Student: What stands out at this site on the target, a protein of the Dopa 4,5-dioxygenase family?

Tutor: A tryptophan, whose broad indole ring lies in a loop stretch beside two histidines. Nearby runs a helix rich in charged residues.

Student: Here is the target sequence: MNITVLDYHVHLYYDENSIEFAKDLAHRCKEKFPIEIWHFHEKFVGPHPMWSVQLSVQTADFGRVFEWITLNHKHLIVFTHPNTGDDLLDHTDHAIWLGKSLDLNIDIFKKA

And here is the starting antibody Fv: VH: QVQLVQSGAEVKKPGASVKVSCKASGYTFTLKDVSWVRQAPGQGLEWMGVIWEFGNTDYAQKLQGRVTMTTDTSTSTAYMELRSLRSDDTAVYYCARQSATYLDVWGQGTTVTVSS VL: DIQMTQSPSSLSASVGDRVTITCRASEDIYYDLSWYQQKPGKAPKLLIYAASKLATGVPSRFSGSGSGTDFTLTISSLQPEDFATYYCQQGIYLTTFGQGTKLEIK

The two are predicted to dock like this:
Amino acid sequence: MNITVLDYHVHLYYDENSIEFAKDLAHRCKEKFPIEIWHFHEKFVGPHPMWSVQLSVQTADFGRVFEWITLNHKHLIVFTHPNTGDDLLDHTDHAIWLGKSLDLNIDIFKKA
Amino acid sequence: QVQLVQSGAEVKKPGASVKVSCKASGYTFTLKDVSWVRQAPGQGLEWMGVIWEFGNTDYAQKLQGRVTMTTDTSTSTAYMELRSLRSDDTAVYYCARQSATYLDVWGQGTTVTVSS
Amino acid sequence: DIQMTQSPSSLSASVGDRVTITCRASEDIYYDLSWYQQKPGKAPKLLIYAASKLATGVPSRFSGSGSGTDFTLTISSLQPEDFATYYCQQGIYLTTFGQGTKLEIK
């Protein structure tokens, strides 16, 4: 099986009390590494069971970025997965969790 | 080459609806978001809303209840429908590919004229 | 609601001039500020993202700077094709555009 990792998606999960920490963490990360910060959602979107922001991380940078996030995420739950083009596998078998794991709403990846 | 091609100009009466299409090519459609932006004659850019890659939406507050944004992933096409049209909805309507927080590729624009 | 205020609303300049346009956000937007160029009858074109990064194909005479609430677009030596309207945009709190700055030939 030849699977190509296009990049990594690191999702920081938060609520109304922790969103400011998540913004600070994301921007501190961007100051150190060439990541891309997406929208800070204040509602549930896609498979995510909490409010979240996506950080896109190139494969070459992933090791150092993930090490830094692991040491600095404190109370945030972090969901990380590769982007292989297979959304279902990326959100199930390929999932990496920091803090604790949550049940993702994966039915959106199962075609009707 | 990345391209967004919009449907043609529309002339509508007040109270009608308009649905503008935006066909994407040259990239994996489901990996980027789509924003809609309009511009009334002689005016600046007004953000209307966004449809996120998983189909969730956020709309500008002043348009809440009148606008619906959808996608058809099988044809790589985004749609924006504006209902209960008023004369002040006369504008050029743009779709734009949203990469993270910025709009890197824009459609050519669709002129919608609302007149009695 | 976040507000984006551009200065000036319009200006006149000559080919070869150095021009600066400023954009102020009502709240801290970190570095998430983009600049667009729009010519009459055309769609906007991305010039700058992340406050200072040039979009692909944009000439190096364009530059951006700033962080937090205050941002600047600079054109180091105006060319005839640079006469247009310029918009700033933040994307961290959904999307808000500045009101635009019209750059006209003197």
């Amino acid at each position: 099986m030849n699977i190509t990792v296009l990049d990594y998606h690191v999702h920081l999960y938060y609520d109304e009390n922790s969103i400011e920490f998540a913004k600070d963490l994301a921007h501190r990360c961007k100051e150190k590494f060439p990541i891309e910060i997406w929208h800070f959602h204040e509602k549930f979107v896609g498979p995510h069971p909490m409010w979240s922001v996506q950080l896109s991380v190139q494969t070459a940078d992933f090791g150092r970025v993930f090490e830094w996030i692991t040491l600095n995420h404190k109370h945030l739950i972090v969901f990380t997965h590769p982007n292989t083009g297979d959304d279902l596998l990326d959100h199930t078998d390929h999932a990496i969790w920091l803090g604790k794991s949550l049940d993702l709403n994966i039915d959106i990846f199962k075609k009707a | 080459q990345v391209q967004l091609v919009q449907s043609g100009a529309e002339v509508k009466k007040p109270g009608a609806s308009v649905k503008v299409s935006c066909k994407a090519s040259g990239y994996t459609f489901t990996l980027k978001d789509v924003s809609w932006v309009r511009q009334a004659p002689g005016q600046g850019l007004e953000w209307m809303g966004v449809i996120w890659e998983f189909g969730n939406t956020d709309y500008a507050q002043k348009l809440q209840g009148r606008v619906t944004m959808t996608t058809d992933t099988s044809t790589s096409t985004a749609y924006m429908e504006l209902r209960s049209l008023r004369s002040d909805d006369t504008a050029v309507y743009y779709c734009a590919r949203q990469s993270a927080t910025y709009l890197d590729v824009w459609g050519q624009g669709t002129t919608v004229t609302v007149s009695s | 609601d976040i507000q984006m205020t551009q200065s000036p609303s319009s200006l006149s300049a000559s080919v070869g001039d150095r021009v600066t346009i400023t954009c102020r956000a009502s709240e801290d937007i970190y570095y998430d500020l983009s600049w667009y160029q729009q010519k009459p009858g055309k769609a906007p074109k991305l010039l700058i993202y992340a406050a200072s990064k040039l979009a692909t194909g944009v000439p190096s005479r364009f530059s951006g700077s700033g962080s937090g609430t205050d941002f600047t677009l600079t054109i180091s030596s105006l060319q005839p094709e640079d006469f247009a309207t310029y918009y700033c945009q933040q994307g961290i709190y959904l999307t808000t555009f500045g009101q635009g700055t019209k750059l006209e030939i003197k």

How does the pair fit together?

Tutor: The structures and binding outcomes we discuss are all computed, and none is measured. Numbering runs sequentially along each chain, without an antibody scheme. Binder residues carry VH or VL, and all others belong to the target. The tryptophan is Trp38, which CDR-H3 meets along with Glu36. CDR-H2 reaches from His39 to Pro47 and across to Ile108 and Phe109. CDR-L1 faces the helix at His27 and Lys30, while CDR-L3 meets His39 and Phe40. Each round tests a mutation against the working design, the best one so far.

Student: What happens with VH Thr101Val, in CDR-H3?

Tutor: The predicted effect is positive, and it becomes the working design. Threonine only grazes Ile37 and Trp38, whereas valine rests against Trp38. Elsewhere, VL Ile92 gains contact with Lys23. Valine has threonine's shape with a methyl in place of the hydroxyl, so a fully nonpolar surface probably suits the indole better.

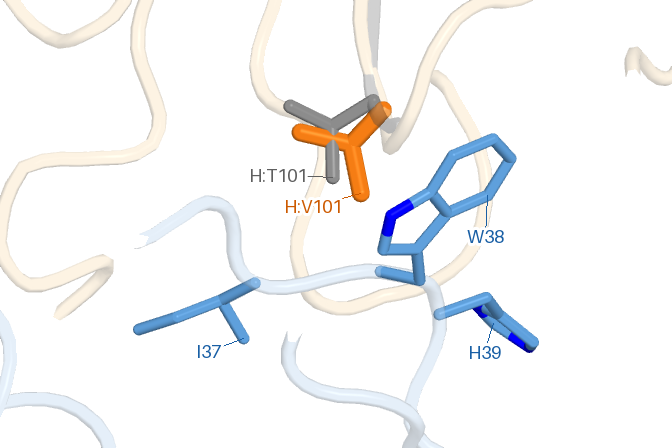
VH Thr101Val near Ile37, Trp38 and His39, with the old side chain gray, the new one orange and the target's residues blue. Throughout, dashed lines are the polar contacts of just the one model drawn; a bond that most other predictions lack is treated as absent in the text.

Student: And next door, VH Ala100Ile?

Tutor: It underperforms in silico by a wide margin, so alanine stays. Alanine sits against Trp38. Isoleucine touches both Trp38 and Glu36, but VH Val101 loses its hold on the tryptophan. The branched side chain seems to crowd the loop at its neighbor's expense.

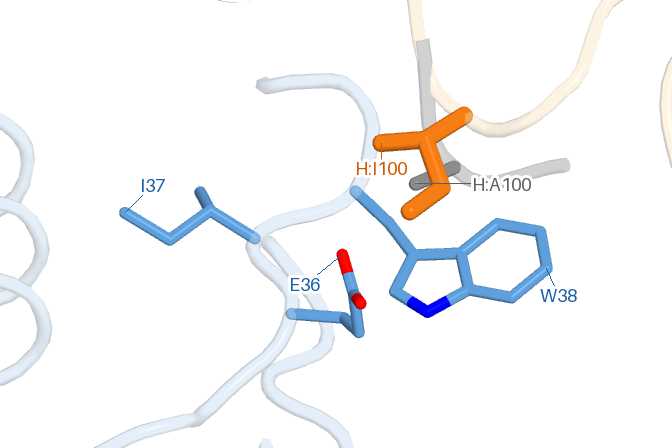
VH Ala100Ile with target residues Glu36, Ile37 and Trp38.

Student: What about VH Ala100Leu?

Tutor: The predicted effect is strongly negative, and it is dropped. In place of alanine's contact with Trp38 there is no reliable placement to inspect. Leucine branches farther from the backbone than isoleucine, so their shared bulk is the likely problem.

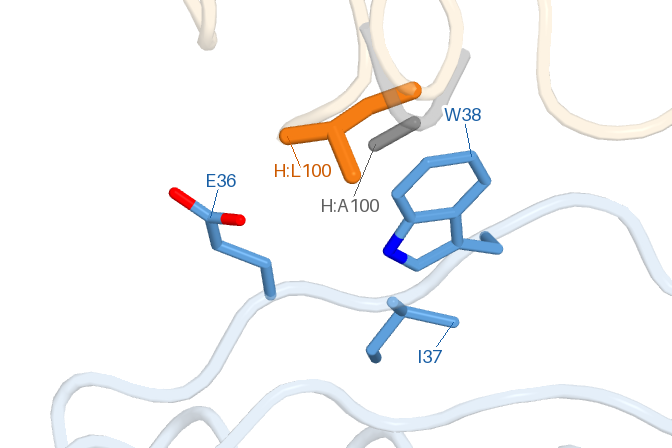
VH Ala100Leu alongside the target's Glu36, Ile37 and Trp38.

Student: How does VH Ala100Ser fare?

Tutor: It underperforms in silico, though less severely, and we keep alanine. Serine preserves the Trp38 contact and adds a hydrogen bond to the backbone of Ile37, while VL Asp32 forms a salt bridge with Lys30. Those gains don't explain the result. Perhaps burying a hydroxyl costs more than its bond returns, which would make this a place for something both small and nonpolar.

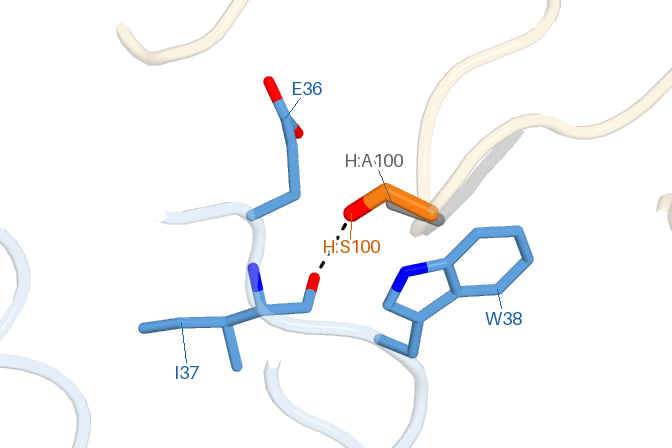
VH Ala100Ser, shown with Glu36, Ile37 and Trp38 of the target.

Student: What does VL Leu94Pro do in CDR-L3?

Tutor: It has a large negative predicted effect and is set aside. Leucine lies against His39, while the proline variant cannot be placed with confidence. Proline shortens the side chain's reach, removes a backbone NH and restricts the backbone's angles, any of which could disturb this loop.

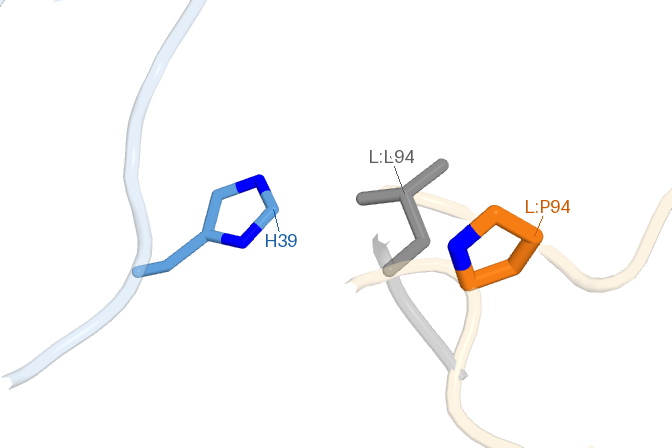
VL Leu94Pro beside the target's His39.

Student: Back in CDR-H3, what about VH Tyr102Trp?

Tutor: The predicted effect is neutral, so tyrosine remains. Tyrosine hydrogen-bonds to Glu36, whereas tryptophan merely brushes Glu36 and Lys30. Since losing that bond makes little difference, it may be worth little, or the larger ring may compensate.

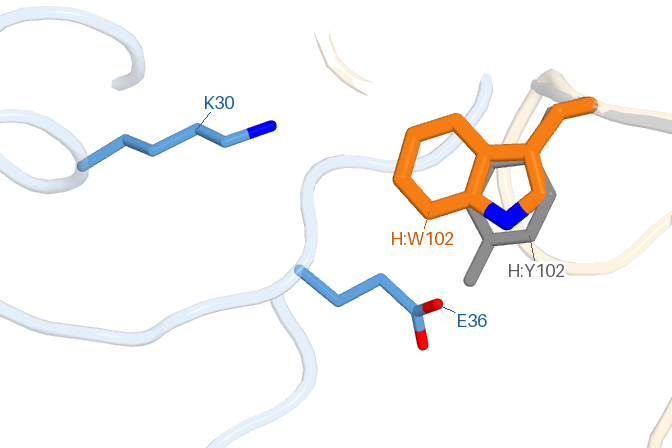
VH Tyr102Trp with target residues Lys30 and Glu36.

Student: And VL Gly91Tyr, in CDR-L3?

Tutor: That one underperforms badly in silico, and glycine is retained. Glycine makes only glancing contact with His39, and with tyrosine no dependable arrangement emerges. A large ring may not fit here, or the loop may need a backbone shape that glycine adopts most easily.

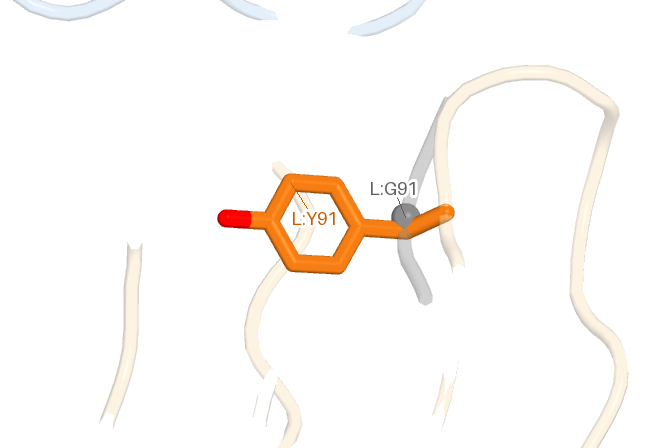
VL Gly91Tyr, with no target residue close enough to be drawn.

Student: What comes of VL Tyr31Ile, in CDR-L1?

Tutor: It outperforms the working design in silico and takes its place. Tyrosine skims His27 and Glu31, while isoleucine settles against Lys30. Lysine has a hydrocarbon stem beneath its charged tip, and a nonpolar side chain can plausibly nestle along it.

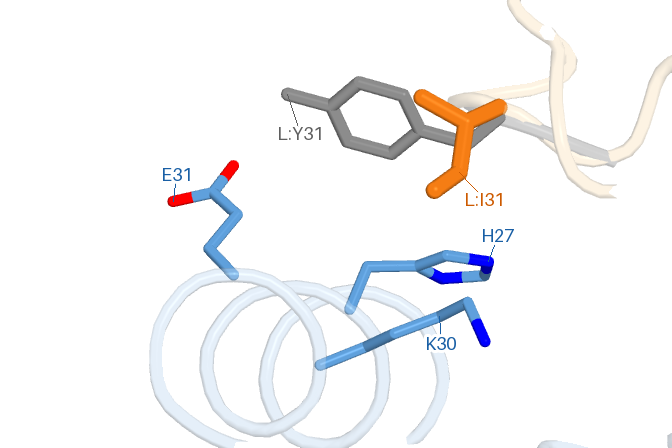
VL Tyr31Ile facing the target's His27, Lys30 and Glu31.

Student: And its neighbor, with VL Asp32Asn?

Tutor: The predicted effect is sharply negative, so aspartate stays. Both residues hydrogen-bond to His27. With asparagine, VL Ile92 gains a backbone hydrogen bond to His39 but loses Lys23. The two side chains are similar in size, so I suspect the missing charge. Lys30 is close enough to form a salt bridge with this aspartate in the starting design, although that pairing does not appear in every model.

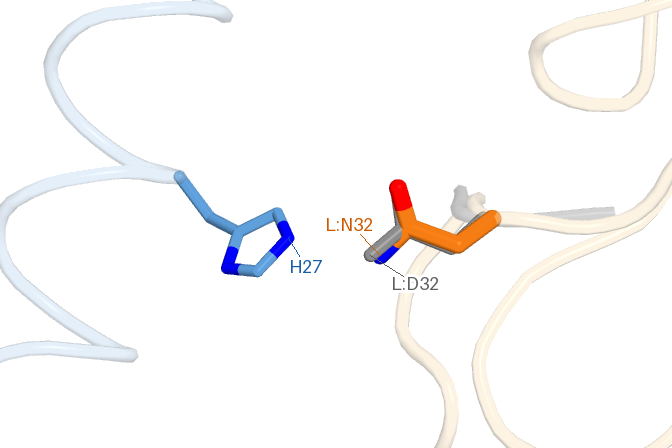
VL Asp32Asn next to the target's His27.

Student: How about VL Ile31Phe?

Tutor: Its predicted effect is positive, and phenylalanine joins the working design. Where isoleucine meets Lys30, the flat ring spreads across His27, Lys30 and Glu31. The original tyrosine offers the same ring yet makes only light contact, which suggests that its hydroxyl hinders seating against this helix.

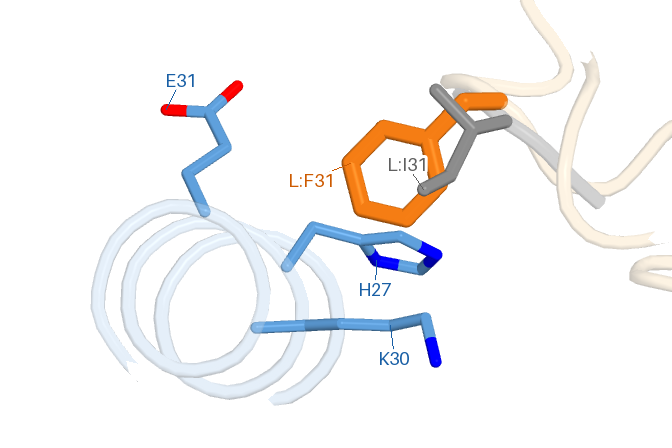
VL Ile31Phe with His27, Lys30 and Glu31 of the target.

Student: What happens in CDR-H2 with VH Phe54Trp?

Tutor: The variant underperforms in silico and is not kept. Either ring contacts Gly46, Pro47, Ile108 and Phe109, and with tryptophan VH Asn56 also hydrogen-bonds to the backbone of Gly46. The contacts leave the decline unexplained, though this nonpolar patch may simply fit the smaller ring better.

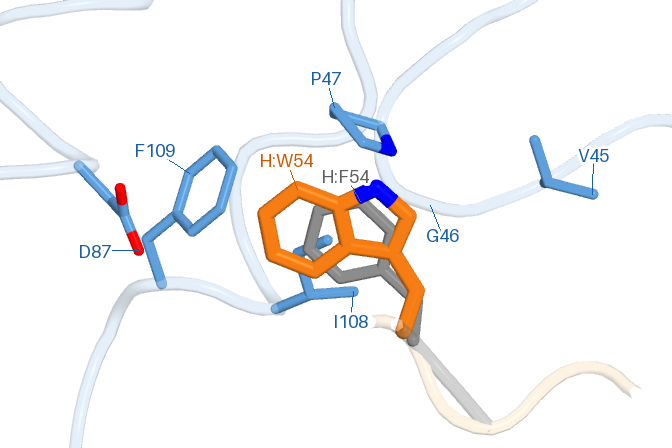
VH Phe54Trp among target residues Val45, Gly46, Pro47, Asp87, Ile108 and Phe109.

Student: And VL Tyr30Asn, in CDR-L1?

Tutor: Here the predicted effect is heavily negative, and tyrosine stays. Its ring spans Lys23 and His27, but asparagine reaches only His27. VL Phe31 also loses His27 and Lys30, and VL Asp32 no longer lies snugly against His27. VH Asn56 gains a hydrogen bond to the Gly46 backbone, evidently too little to compensate. The tyrosine appears to steady its whole loop against the helix.

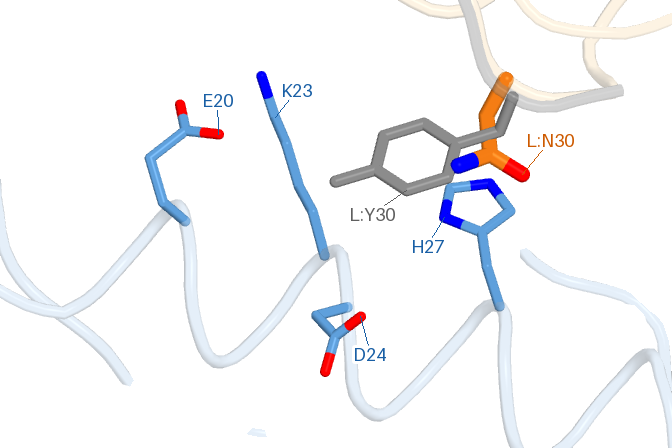
VL Tyr30Asn near the target's Glu20, Lys23, Asp24 and His27.

Student: What about VL Ile92Tyr, in CDR-L3?

Tutor: It greatly underperforms in silico and is discarded. Isoleucine leans on Lys23. Tyrosine keeps that contact, adds a hydrogen bond to it and reaches His27, so the contacts alone don't account for the loss. One possibility is crowding, since VL Tyr30 already occupies those same target residues.

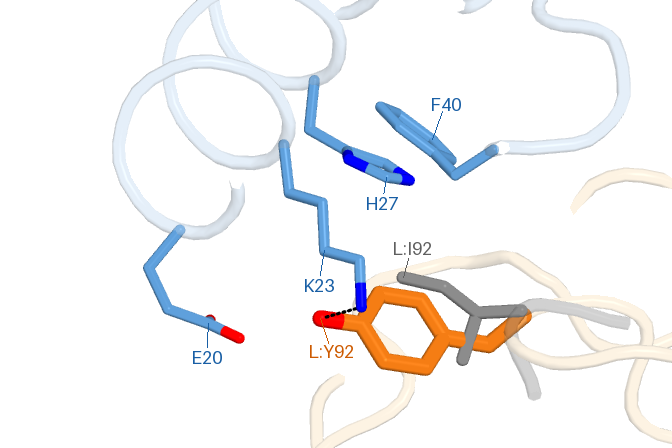
VL Ile92Tyr with target residues Glu20, Lys23, His27 and Phe40.

Student: And VL Ile92Ser at the same position?

Tutor: The predicted effect is negative, though milder than with tyrosine, and isoleucine is kept. Serine gives up Lys23 and finds no lasting partner on the target. VL Tyr30 loses Lys23 too, and VL Phe31 slips off His27 and Lys30. Together these rounds suggest that a medium-sized nonpolar side chain here supports CDR-L1.

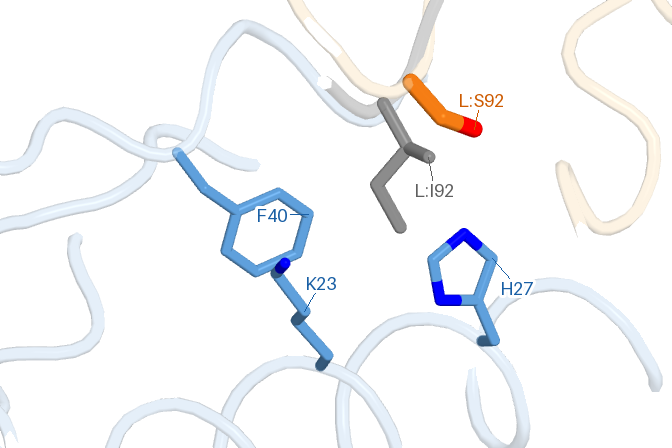
VL Ile92Ser alongside the target's Lys23, His27 and Phe40.

Student: What does VH Ser99Lys do in CDR-H3?

Tutor: It outperforms the working design in silico, so lysine is carried forward. Like serine, it scarcely reaches Trp38, but VH Asp33 in CDR-H1 now rests against that tryptophan. The benefit may be indirect, with lysine perhaps helping to position the aspartate or the surrounding loops.

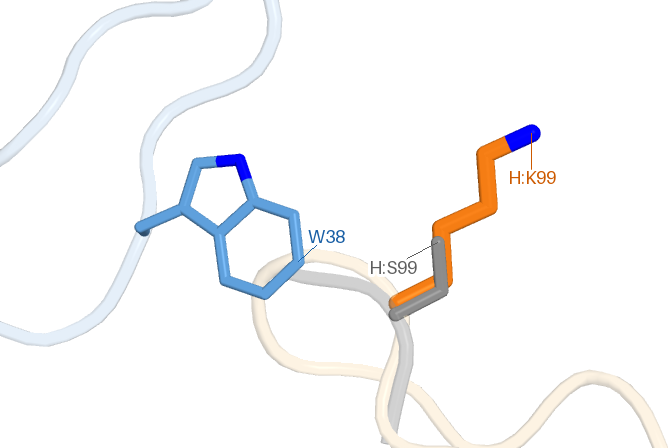
VH Ser99Lys near the target's Trp38.

Student: And VH Asn56Asp, in CDR-H2?

Tutor: It performs about the same in silico, and asparagine remains. Both touch Val45, and aspartate adds a hydrogen bond to the backbone of Gly46. Elsewhere, VH Phe54 reaches Asp87, VL Tyr93 hydrogen-bonds to Lys23, and the backbone of VL Ile92 bonds to His39. Against that, VL Ile92 loses Lys23 and VH Tyr102 loses its close fit against Glu36. The gains and losses seem to cancel.

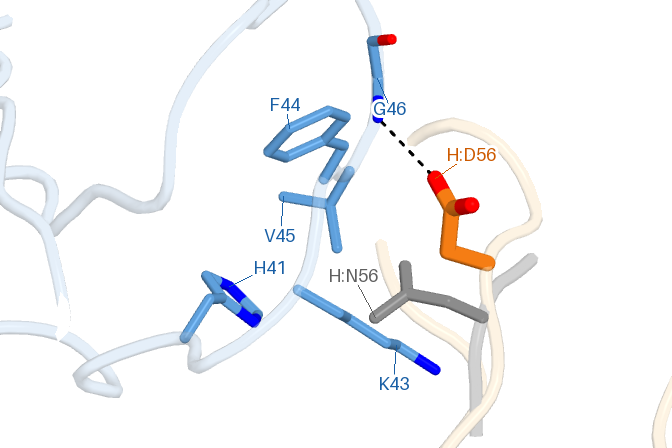
VH Asn56Asp with target residues His41, Lys43, Phe44, Val45 and Gly46.

Student: Which design comes out best overall?

Tutor: The one carrying VH Ser99Lys, VH Thr101Val and VL Tyr31Phe, the last reached by way of isoleucine. It far outperforms the starting design in silico, and its interface is predicted with confidence. Its sequence is: VH: QVQLVQSGAEVKKPGASVKVSCKASGYTFTLKDVSWVRQAPGQGLEWMGVIWEFGNTDYAQKLQGRVTMTTDTSTSTAYMELRSLRSDDTAVYYCARQKAVYLDVWGQGTTVTVSS VL: DIQMTQSPSSLSASVGDRVTITCRASEDIYFDLSWYQQKPGKAPKLLIYAASKLATGVPSRFSGSGSGTDFTLTISSLQPEDFATYYCQQGIYLTTFGQGTKLEIK

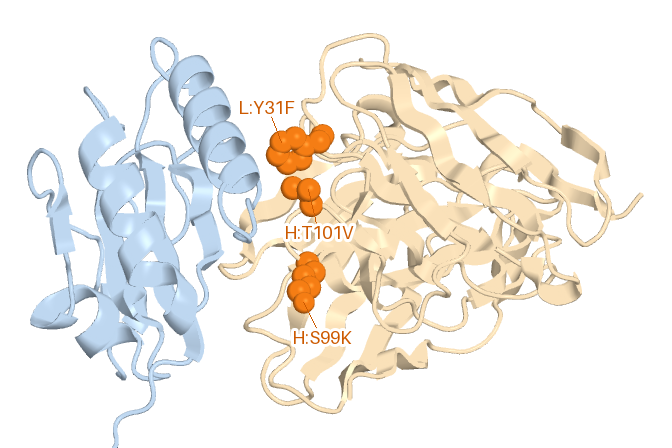
The whole final complex, with the target pale blue, the binder pale orange and the side chains that differ from the start as orange spheres.

Student: So what does this target want from a binder?

Tutor: The predictions favor close nonpolar contact around Trp38, with a small alanine at VH 100 and valine at VH 101. They also prefer lysine to serine at VH 99, which comes with VH Asp33 meeting the indole. Along the helix from Lys23 to Glu31, they favor tyrosine at VL 30, phenylalanine at VL 31, a negative charge at VL 32 and a medium-sized nonpolar residue at VL 92.

Phenylalanine at VH 54 suits the patch around Pro47, Ile108 and Phe109, and leucine at VL 94 covers His39. VH Trp52 lies against His39 and His41, while Lys43 takes a backbone hydrogen bond from VH Thr57 and a salt bridge from VH Asp58, though these three binder positions are untested. VH 56 and VH 102 each tolerate the similar residue tried.

The predictions disfavor bulk or a hydroxyl at VH 100, tyrosine at VL 91 or VL 92, tryptophan at VH 54 and proline at VL 94. They also argue against small polar residues at VL 30 or VL 92 and against neutralizing VL Asp32. An extra hydrogen bond is no guarantee of stronger predicted binding here, where the favored changes all accompany closer side-chain contact with Trp38 or the helix.